Researcher: How does a small helical binder hold a surface where greasy leucines sit among charged side chains and polar backbone groups? The target is pyridoxamine 5'-phosphate oxidase from Bacteroidota.

Target sequence: MMINTDFLYSFIARHPYAVVASVNEENRPESALVGIAVTPELEIIFDTVRASRKYKNLLLHPATAVVIGWENEQTLQLEGNARLLSDKQDHHLLETYFTAFPDGRDRIKTMDGLVHFCIKPNWIRFSDFIHHVIKEEYF

Starting binder: GLTPLQRDHLDAVKAAVDDESLSTSEVKAAGRRANLDFLRRSRAAGVSEDDIYESLAKMPKILNAWLDKRAGRGEDVDPEDVFAD

Structure prediction before any mutation:
């Protein structure tokens, strides 16, 4: 099976949710479910609130890991660094997120402290345990 | 203007960026240690959690701009402009 960037993008784009891991100030892992969007360059965008543990963790230490997909014996693992997005500089990433989650625009108006992060991957692994396929990409 | 704690934070990060013996990875590790030091000192000084994390949120733009300049990619940044934004 040929697994390339287009395959990885399509796989991630079919999954509206992922588990994101971060490290707290005591170097302990914490994880959370987030809604995600993805660019063709495999950048992952998610929202959260400033009150969340993941917000605080990622501002202290941006290193993160993500799991996407758990059905049909297929899963994707991703590692990278999270970056807080701004309206002034990251319009295209925010639009990517709102295309995937149109109600996200309304959440900005109704939820205190809503923010978005982008994860640029350093490493991705796709696994298919039925067909015994593992494909890794480094960035 | 910047508070003394914010200035100390920026100075610690800048010292790591300016140390040519450090790799990019080592500079980023020093940045994390500076973030933790800033958090702990600010709590001890009675700074609110909101103000601490608002300050922390400004730091990545500054660090990345300094790393880019160190690598010959881009212009310097004035931290006071970032904090005013």
């Amino acid at each position: 099976m040929m697994i390339n960037t287009d395959f990885l993008y399509s796989f991630i784009a079919r999954h509206p949710y992922a588990v994101v891991a971060s490290v707290n100030e005591e170097n302990r892992p914490e994880s959370a479910l987030v809604g995600i969007a993805v660019t063709p360059e495999l950048e992952i965008i998610f929202d959260t609130v400033r009150a969340s543990r993941k917000y605080k963790n990622l501002l202290l230490h941006p290193a993160t890991a993500v799991v996407i997909g758990w059905e049909n014996e297929q899963t994707l693992q991703l590692e990278g660094n999270a970056r807080l997005l701004s309206d002034k500089q990251d319009h295209h990433l925010l639009e990517t997120y709102f295309t995937a989650f149109p109600d996200g625009r309304d959440r900005i108006k109704t939820m205190d402290g809503l923010v978005h992060f982008c994860i640029k991957p350093n490493w991705i692994r796709f696994s298919d345990f039925i067909h015994h396929v593992i494909k890794e990409e480094y960035f | 203007g910047l508070t003394p704690l914010q200035r100390d934070h920026l100075d610690a990060v800048k010292a790591a960026v300016d140390d040519e013996s450090l790799s990019t990875s080592e500079v980023k590790a020093a940045g994390r240690r500076a973030n933790l030091d800033f958090l702990r000192r600010s709590r001890a000084a009675g700074v609110s959690e909101d103000d601490i994390y608002e300050s922390l949120a400004k730091m990545p733009k500054i660090l990345n701009a300094w790393l880019d300049k160190r690598a010959g990619r881009g212009e310097d940044v004035d931290p006071e402009d970032v904090f005013a934004d």

Modeller: It has to cover the leucines while giving the polar groups partners. The binder's second and third helices face target Leu59 and Leu60, flanked by Glu25, Asn27 and His61. All structures and binding effects here are computed, with no experimental test behind them.

Researcher: What does Arg32Tyr+Asn35Ser, in the second helix, do?

Modeller: It is expected to reduce affinity sharply. Tyr32 lies against target Leu60 and His61 but lacks arginine's hydrogen bonds to Asn27 and His61. The shorter Ser35 loses asparagine's bonds to the target backbone at Leu59 and Leu60. Either loss could matter.

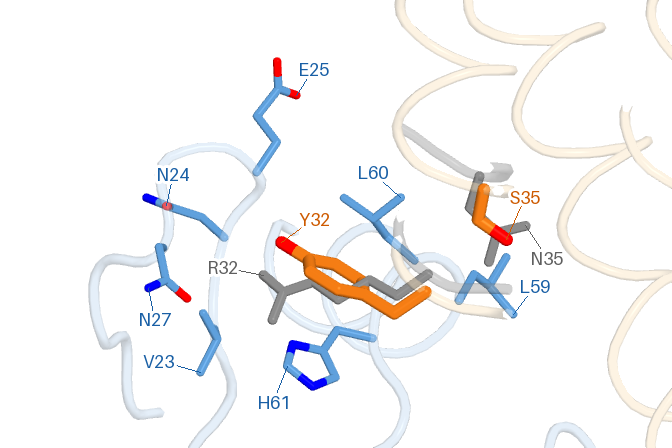
Arg32Tyr+Asn35Ser near target Asn27, Leu59, Leu60 and His61, with old side chains gray, new ones orange and target residues blue. Each close-up shows one of several predicted models, with close polar atoms joined by dashes; some don't hold up in repeat predictions, and the text doesn't count them.

Researcher: And Arg32Val+Leu39Phe, in the same helix?

Modeller: This design is less likely to bind than the start, by the model. Val32 still touches target His61, but its side chain cannot hydrogen-bond. Phe39 meets target Glu25 and Leu60 as leucine does, so the lost bonds are a plausible cause.

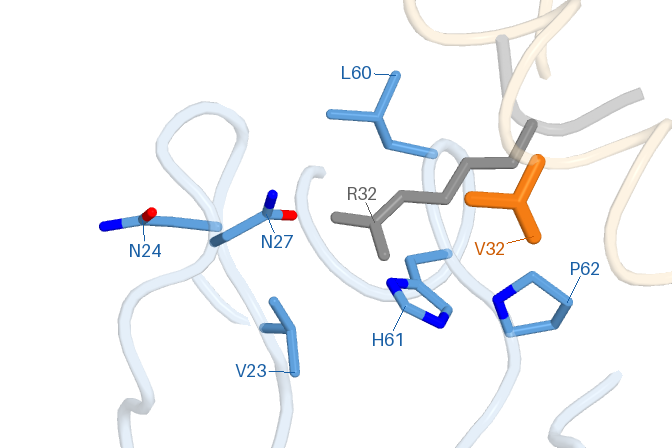
Arg32Val near target Asn27 and His61.

Researcher: What about Asn35Tyr+Leu56Tyr, spanning both helices?

Modeller: It is predicted to destabilize the complex severely. In the start, Asn35 bonds to the target backbone and binder Leu56 grazes target Leu59 and Leu60. The rings may crowd this patch, but the variant's placement is too uncertain to tell.

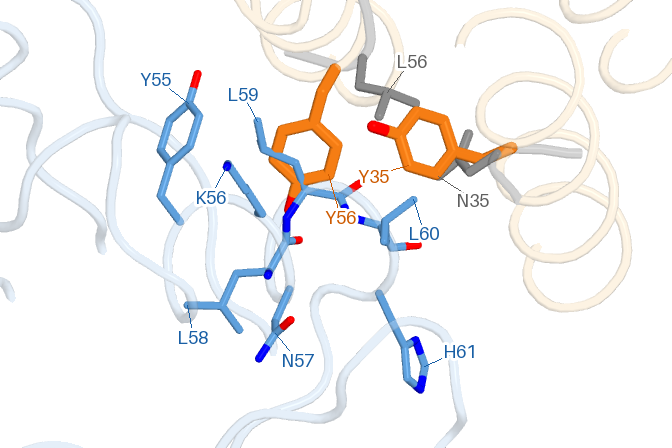
Asn35Tyr+Leu56Tyr laid onto the earlier design's pose, near target Leu59 and Leu60.

Researcher: How does Asn35Gln+Arg40Ala fare?

Modeller: It is expected to reduce affinity. Gln35 touches target Leu60 without the backbone bonds, perhaps because its amide reaches too far. Ala40 gives up only arginine's faint contact with target Glu25.

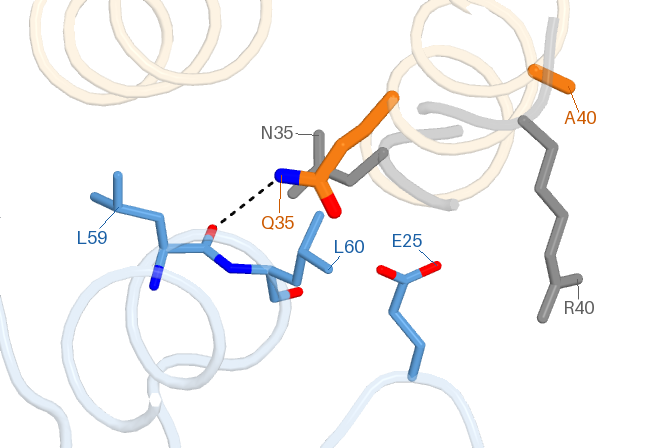
Asn35Gln+Arg40Ala near target Glu25, Leu59 and Leu60.

Researcher: And Asn35Tyr+Asp85Tyr?

Modeller: By the model, it is far less likely to bind. It removes both Asn35's amide and the salt bridge from Asp85, at the binder's tail, to target Lys88. No reliable arrangement emerges, so the new contacts are unknown.

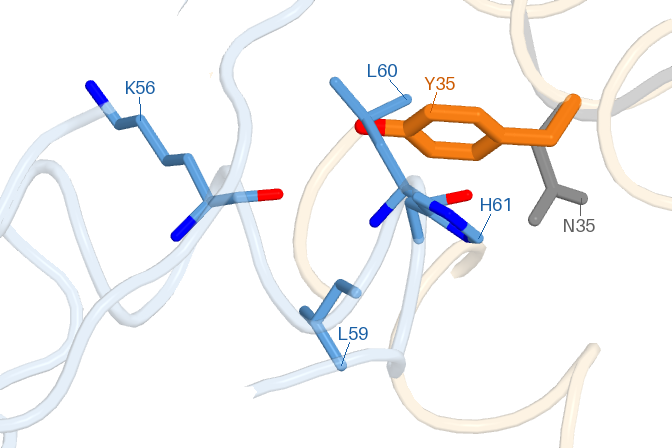
Asn35Tyr laid onto the earlier design's pose, near target Leu59 and Leu60.

Researcher: What comes of Lys28Glu+Arg33Gln, in the second helix?

Modeller: The pair is predicted to stabilize the complex, and replaces the start as the running best. Neither position holds steady contact with the target before or after, so contacts don't explain it. The binder's lower positive charge might contribute.

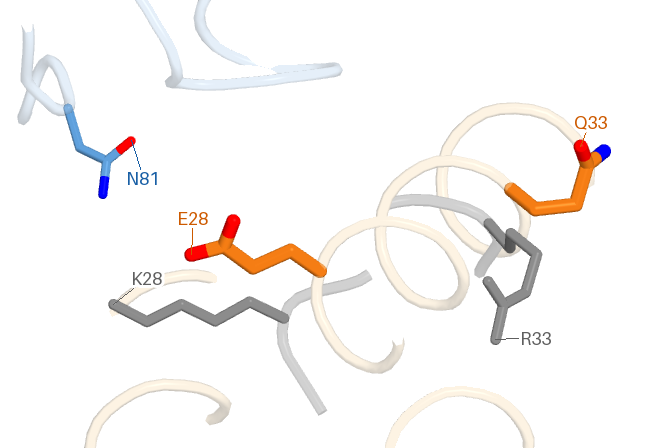
Lys28Glu+Arg33Gln near target Asn81.

Researcher: On that background, what does Ala57Phe do in the third helix?

Modeller: It is expected to reduce affinity greatly. Alanine rests against target Leu59, and phenylalanine reaches Leu84 as well. Despite the added contact, the ring may be too bulky to let the helix sit properly.

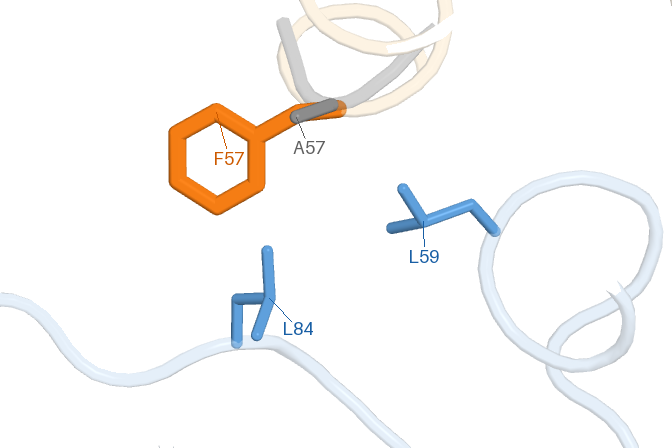
Ala57Phe beside target Leu59 and Leu84.

Researcher: And Asn35Met+Leu39Ile?

Modeller: The model makes this one less likely to bind. Met35 touches target Leu60 but drops the bond to its backbone. Ile39, branched closer to the helix, loses Leu60 and only brushes target Glu25. Binder Tyr53 and Ala57 also leave target Leu59.

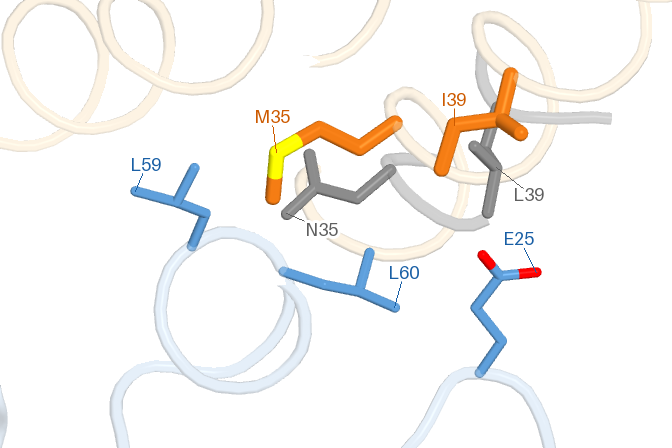
Asn35Met+Leu39Ile near target Glu25, Leu59 and Leu60.

Researcher: What about Arg43Met+Ala57Gly?

Modeller: A large destabilization of the complex is predicted. Uncharged Met43, in the second helix, loses arginine's salt bridge to target Glu25. Gly57 makes only slight contact with target Leu59 and Leu84, and glycine tends to loosen helices. Their shares cannot be separated.

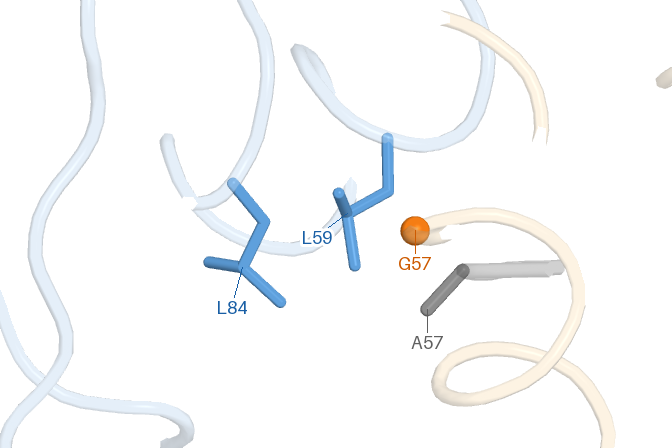
Ala57Gly beside target Leu59 and Leu84.

Researcher: How about Arg32Tyr+Asn64Gln?

Modeller: This design is expected to enhance affinity and becomes the running best. Tyr32 gives up arginine's bond to the backbone of target Asn24, keeps the Asn27 bond and His61 contact, and adds Leu60. Gln64, in the third helix, goes from no steady contact to skimming the target. Binder Glu28 now bonds to target Asn81, and binder Leu56 meets both central leucines. Neither substitution is isolated, but the contrast with Arg32Tyr+Asn35Ser suggests that tyrosine suits the site when Asn35 remains.

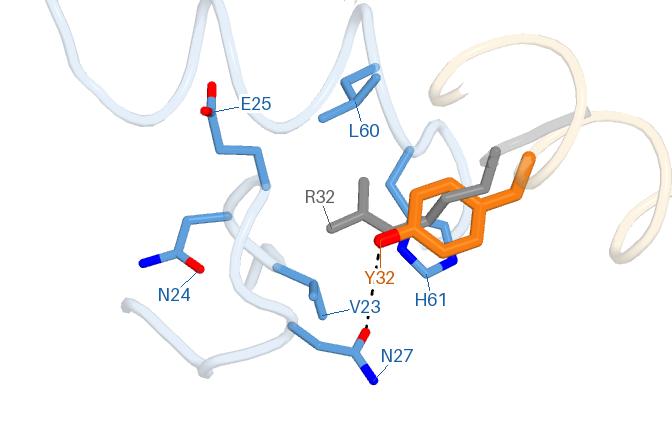
Arg32Tyr near target Asn24, Asn27, Leu60 and His61.

Researcher: What does Pro60Asn do in the third helix?

Modeller: It makes binding more likely, by the model, and is carried into the running best. Proline leans on target Arg83, whereas asparagine bonds to the backbone of target Leu59 and touches Pro62. That bond, and perhaps a more regular helix without proline, seems to outweigh binder Leu56 losing target Leu60.

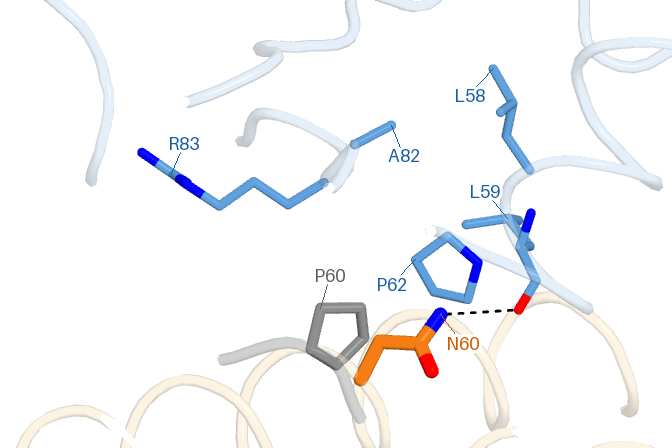
Pro60Asn near target Leu59, Pro62 and Arg83.

Researcher: And Glu28Arg?

Modeller: Predicted affinity is essentially unchanged, so Glu28 stays. Arginine trades the hydrogen bond to target Asn81 for simple contact with it, suggesting that neither this bond nor the charge here is decisive.

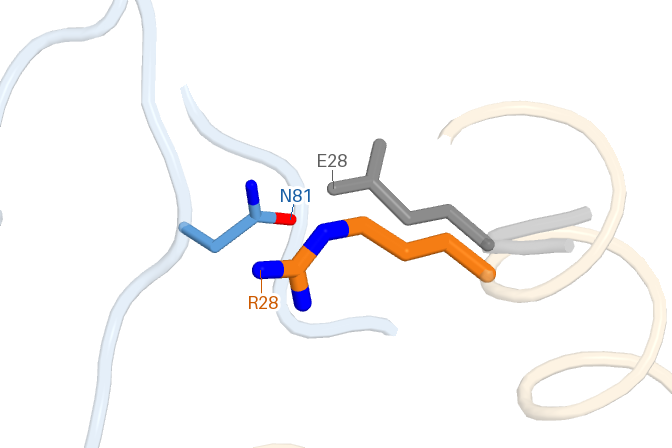
Glu28Arg beside target Asn81.

Researcher: What happens with Leu56Gln?

Modeller: It is predicted to destabilize the complex. Glutamine still touches target Leu59, but a polar amide is probably a poorer neighbor for it than leucine. Binder Leu39 also loses target Leu60, and Ala57 loses target Leu59.

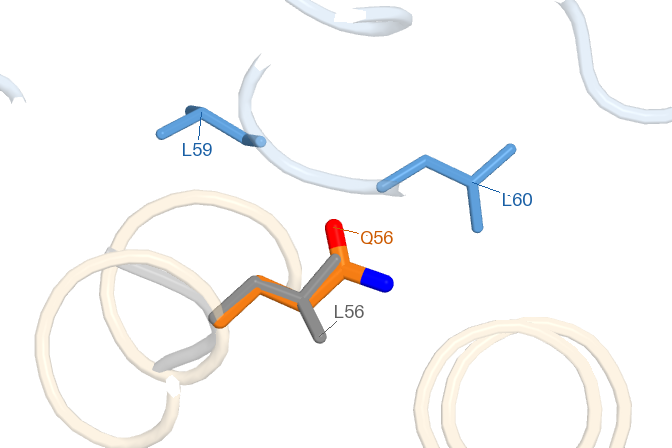
Leu56Gln beside target Leu59 and Leu60.

Researcher: And Glu28His+Gln64Phe?

Modeller: By the model, it is about as likely to bind as the running best, which stands. His28 keeps the bond to target Asn81. Phe64 spreads over target Pro62, Asn81, Ala82 and Arg83, where glutamine only grazes Asn81. Possibly offsetting this, binder Asn60 loses Pro62 and binder Glu49 approaches the like-charged target Glu25.

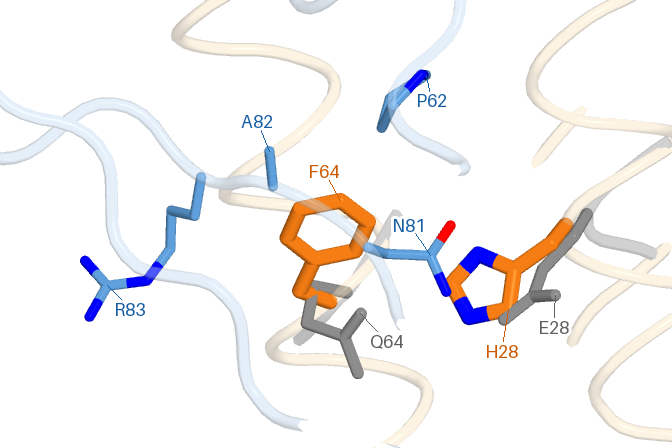
Glu28His+Gln64Phe near target Pro62, Asn81, Ala82 and Arg83.

Researcher: What about Lys61Gln, in the third helix?

Modeller: It is expected to leave affinity much the same, and Lys61 is retained. Lysine's hydrogen bond to target Gln89 disappears with no steady replacement, so it probably contributes little.

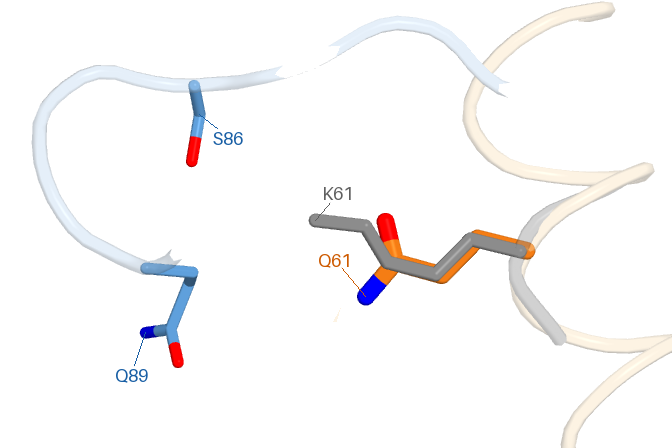
Lys61Gln near target Ser86 and Gln89.

Researcher: And Ala57Tyr+Asn60Gln?

Modeller: The pair is predicted to destabilize the complex strongly. Tyr57 touches the same target Leu59 and Leu84 as alanine with far more bulk, echoing Ala57Phe. Gln60 shifts the backbone bond from target Leu59 to Leu58 and loses Pro62. Both may contribute.

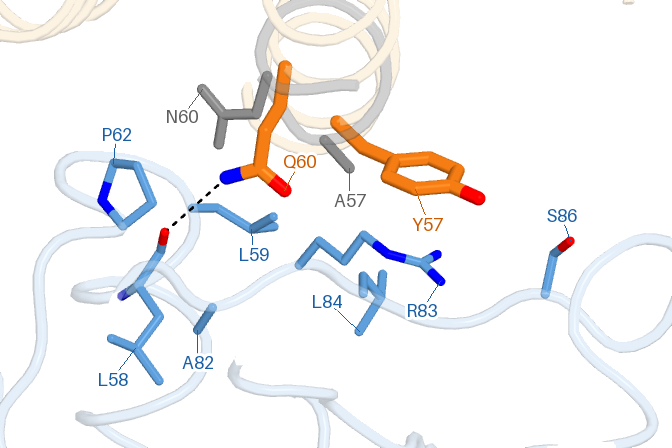
Ala57Tyr+Asn60Gln near target Leu58, Leu59, Pro62 and Leu84.

Researcher: Which design comes out best overall?

Modeller: The one carrying Lys28Glu+Arg32Tyr+Arg33Gln+Pro60Asn+Asn64Gln. By the model, it is far more likely to bind than the start, and its interface is confidently predicted.

Final binder: GLTPLQRDHLDAVKAAVDDESLSTSEVEAAGYQANLDFLRRSRAAGVSEDDIYESLAKMNKILQAWLDKRAGRGEDVDPEDVFAD

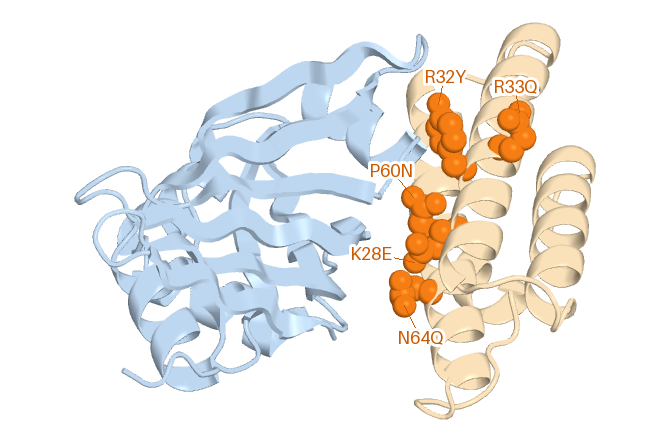
The final complex, target pale blue and binder pale orange, with side chains that differ from the start as orange spheres.

Researcher: So what does this target want from a binder?

Modeller: The predictions favor nonpolar cover for target Leu59 and Leu60, from binder Leu36, Leu39, Tyr53, Leu56 and a small Ala57. They also favor short amides, Asn35 and Asn60, bonding to those leucines' backbone. Every design replacing Asn35 fares worse, though each carries a second substitution. At the flanks, binder Tyr32 offers a ring to target Leu60 and His61 and a hydrogen bond to Asn27, while binder Arg43 pairs with target Glu25.

Binder positions 28, 61 and 64 appear tolerant. The predictions argue against aromatic bulk at 57 and glutamine at 56, and more tentatively against glycine at 57, longer amides at 35 or 60, and losing the positive charge at 43.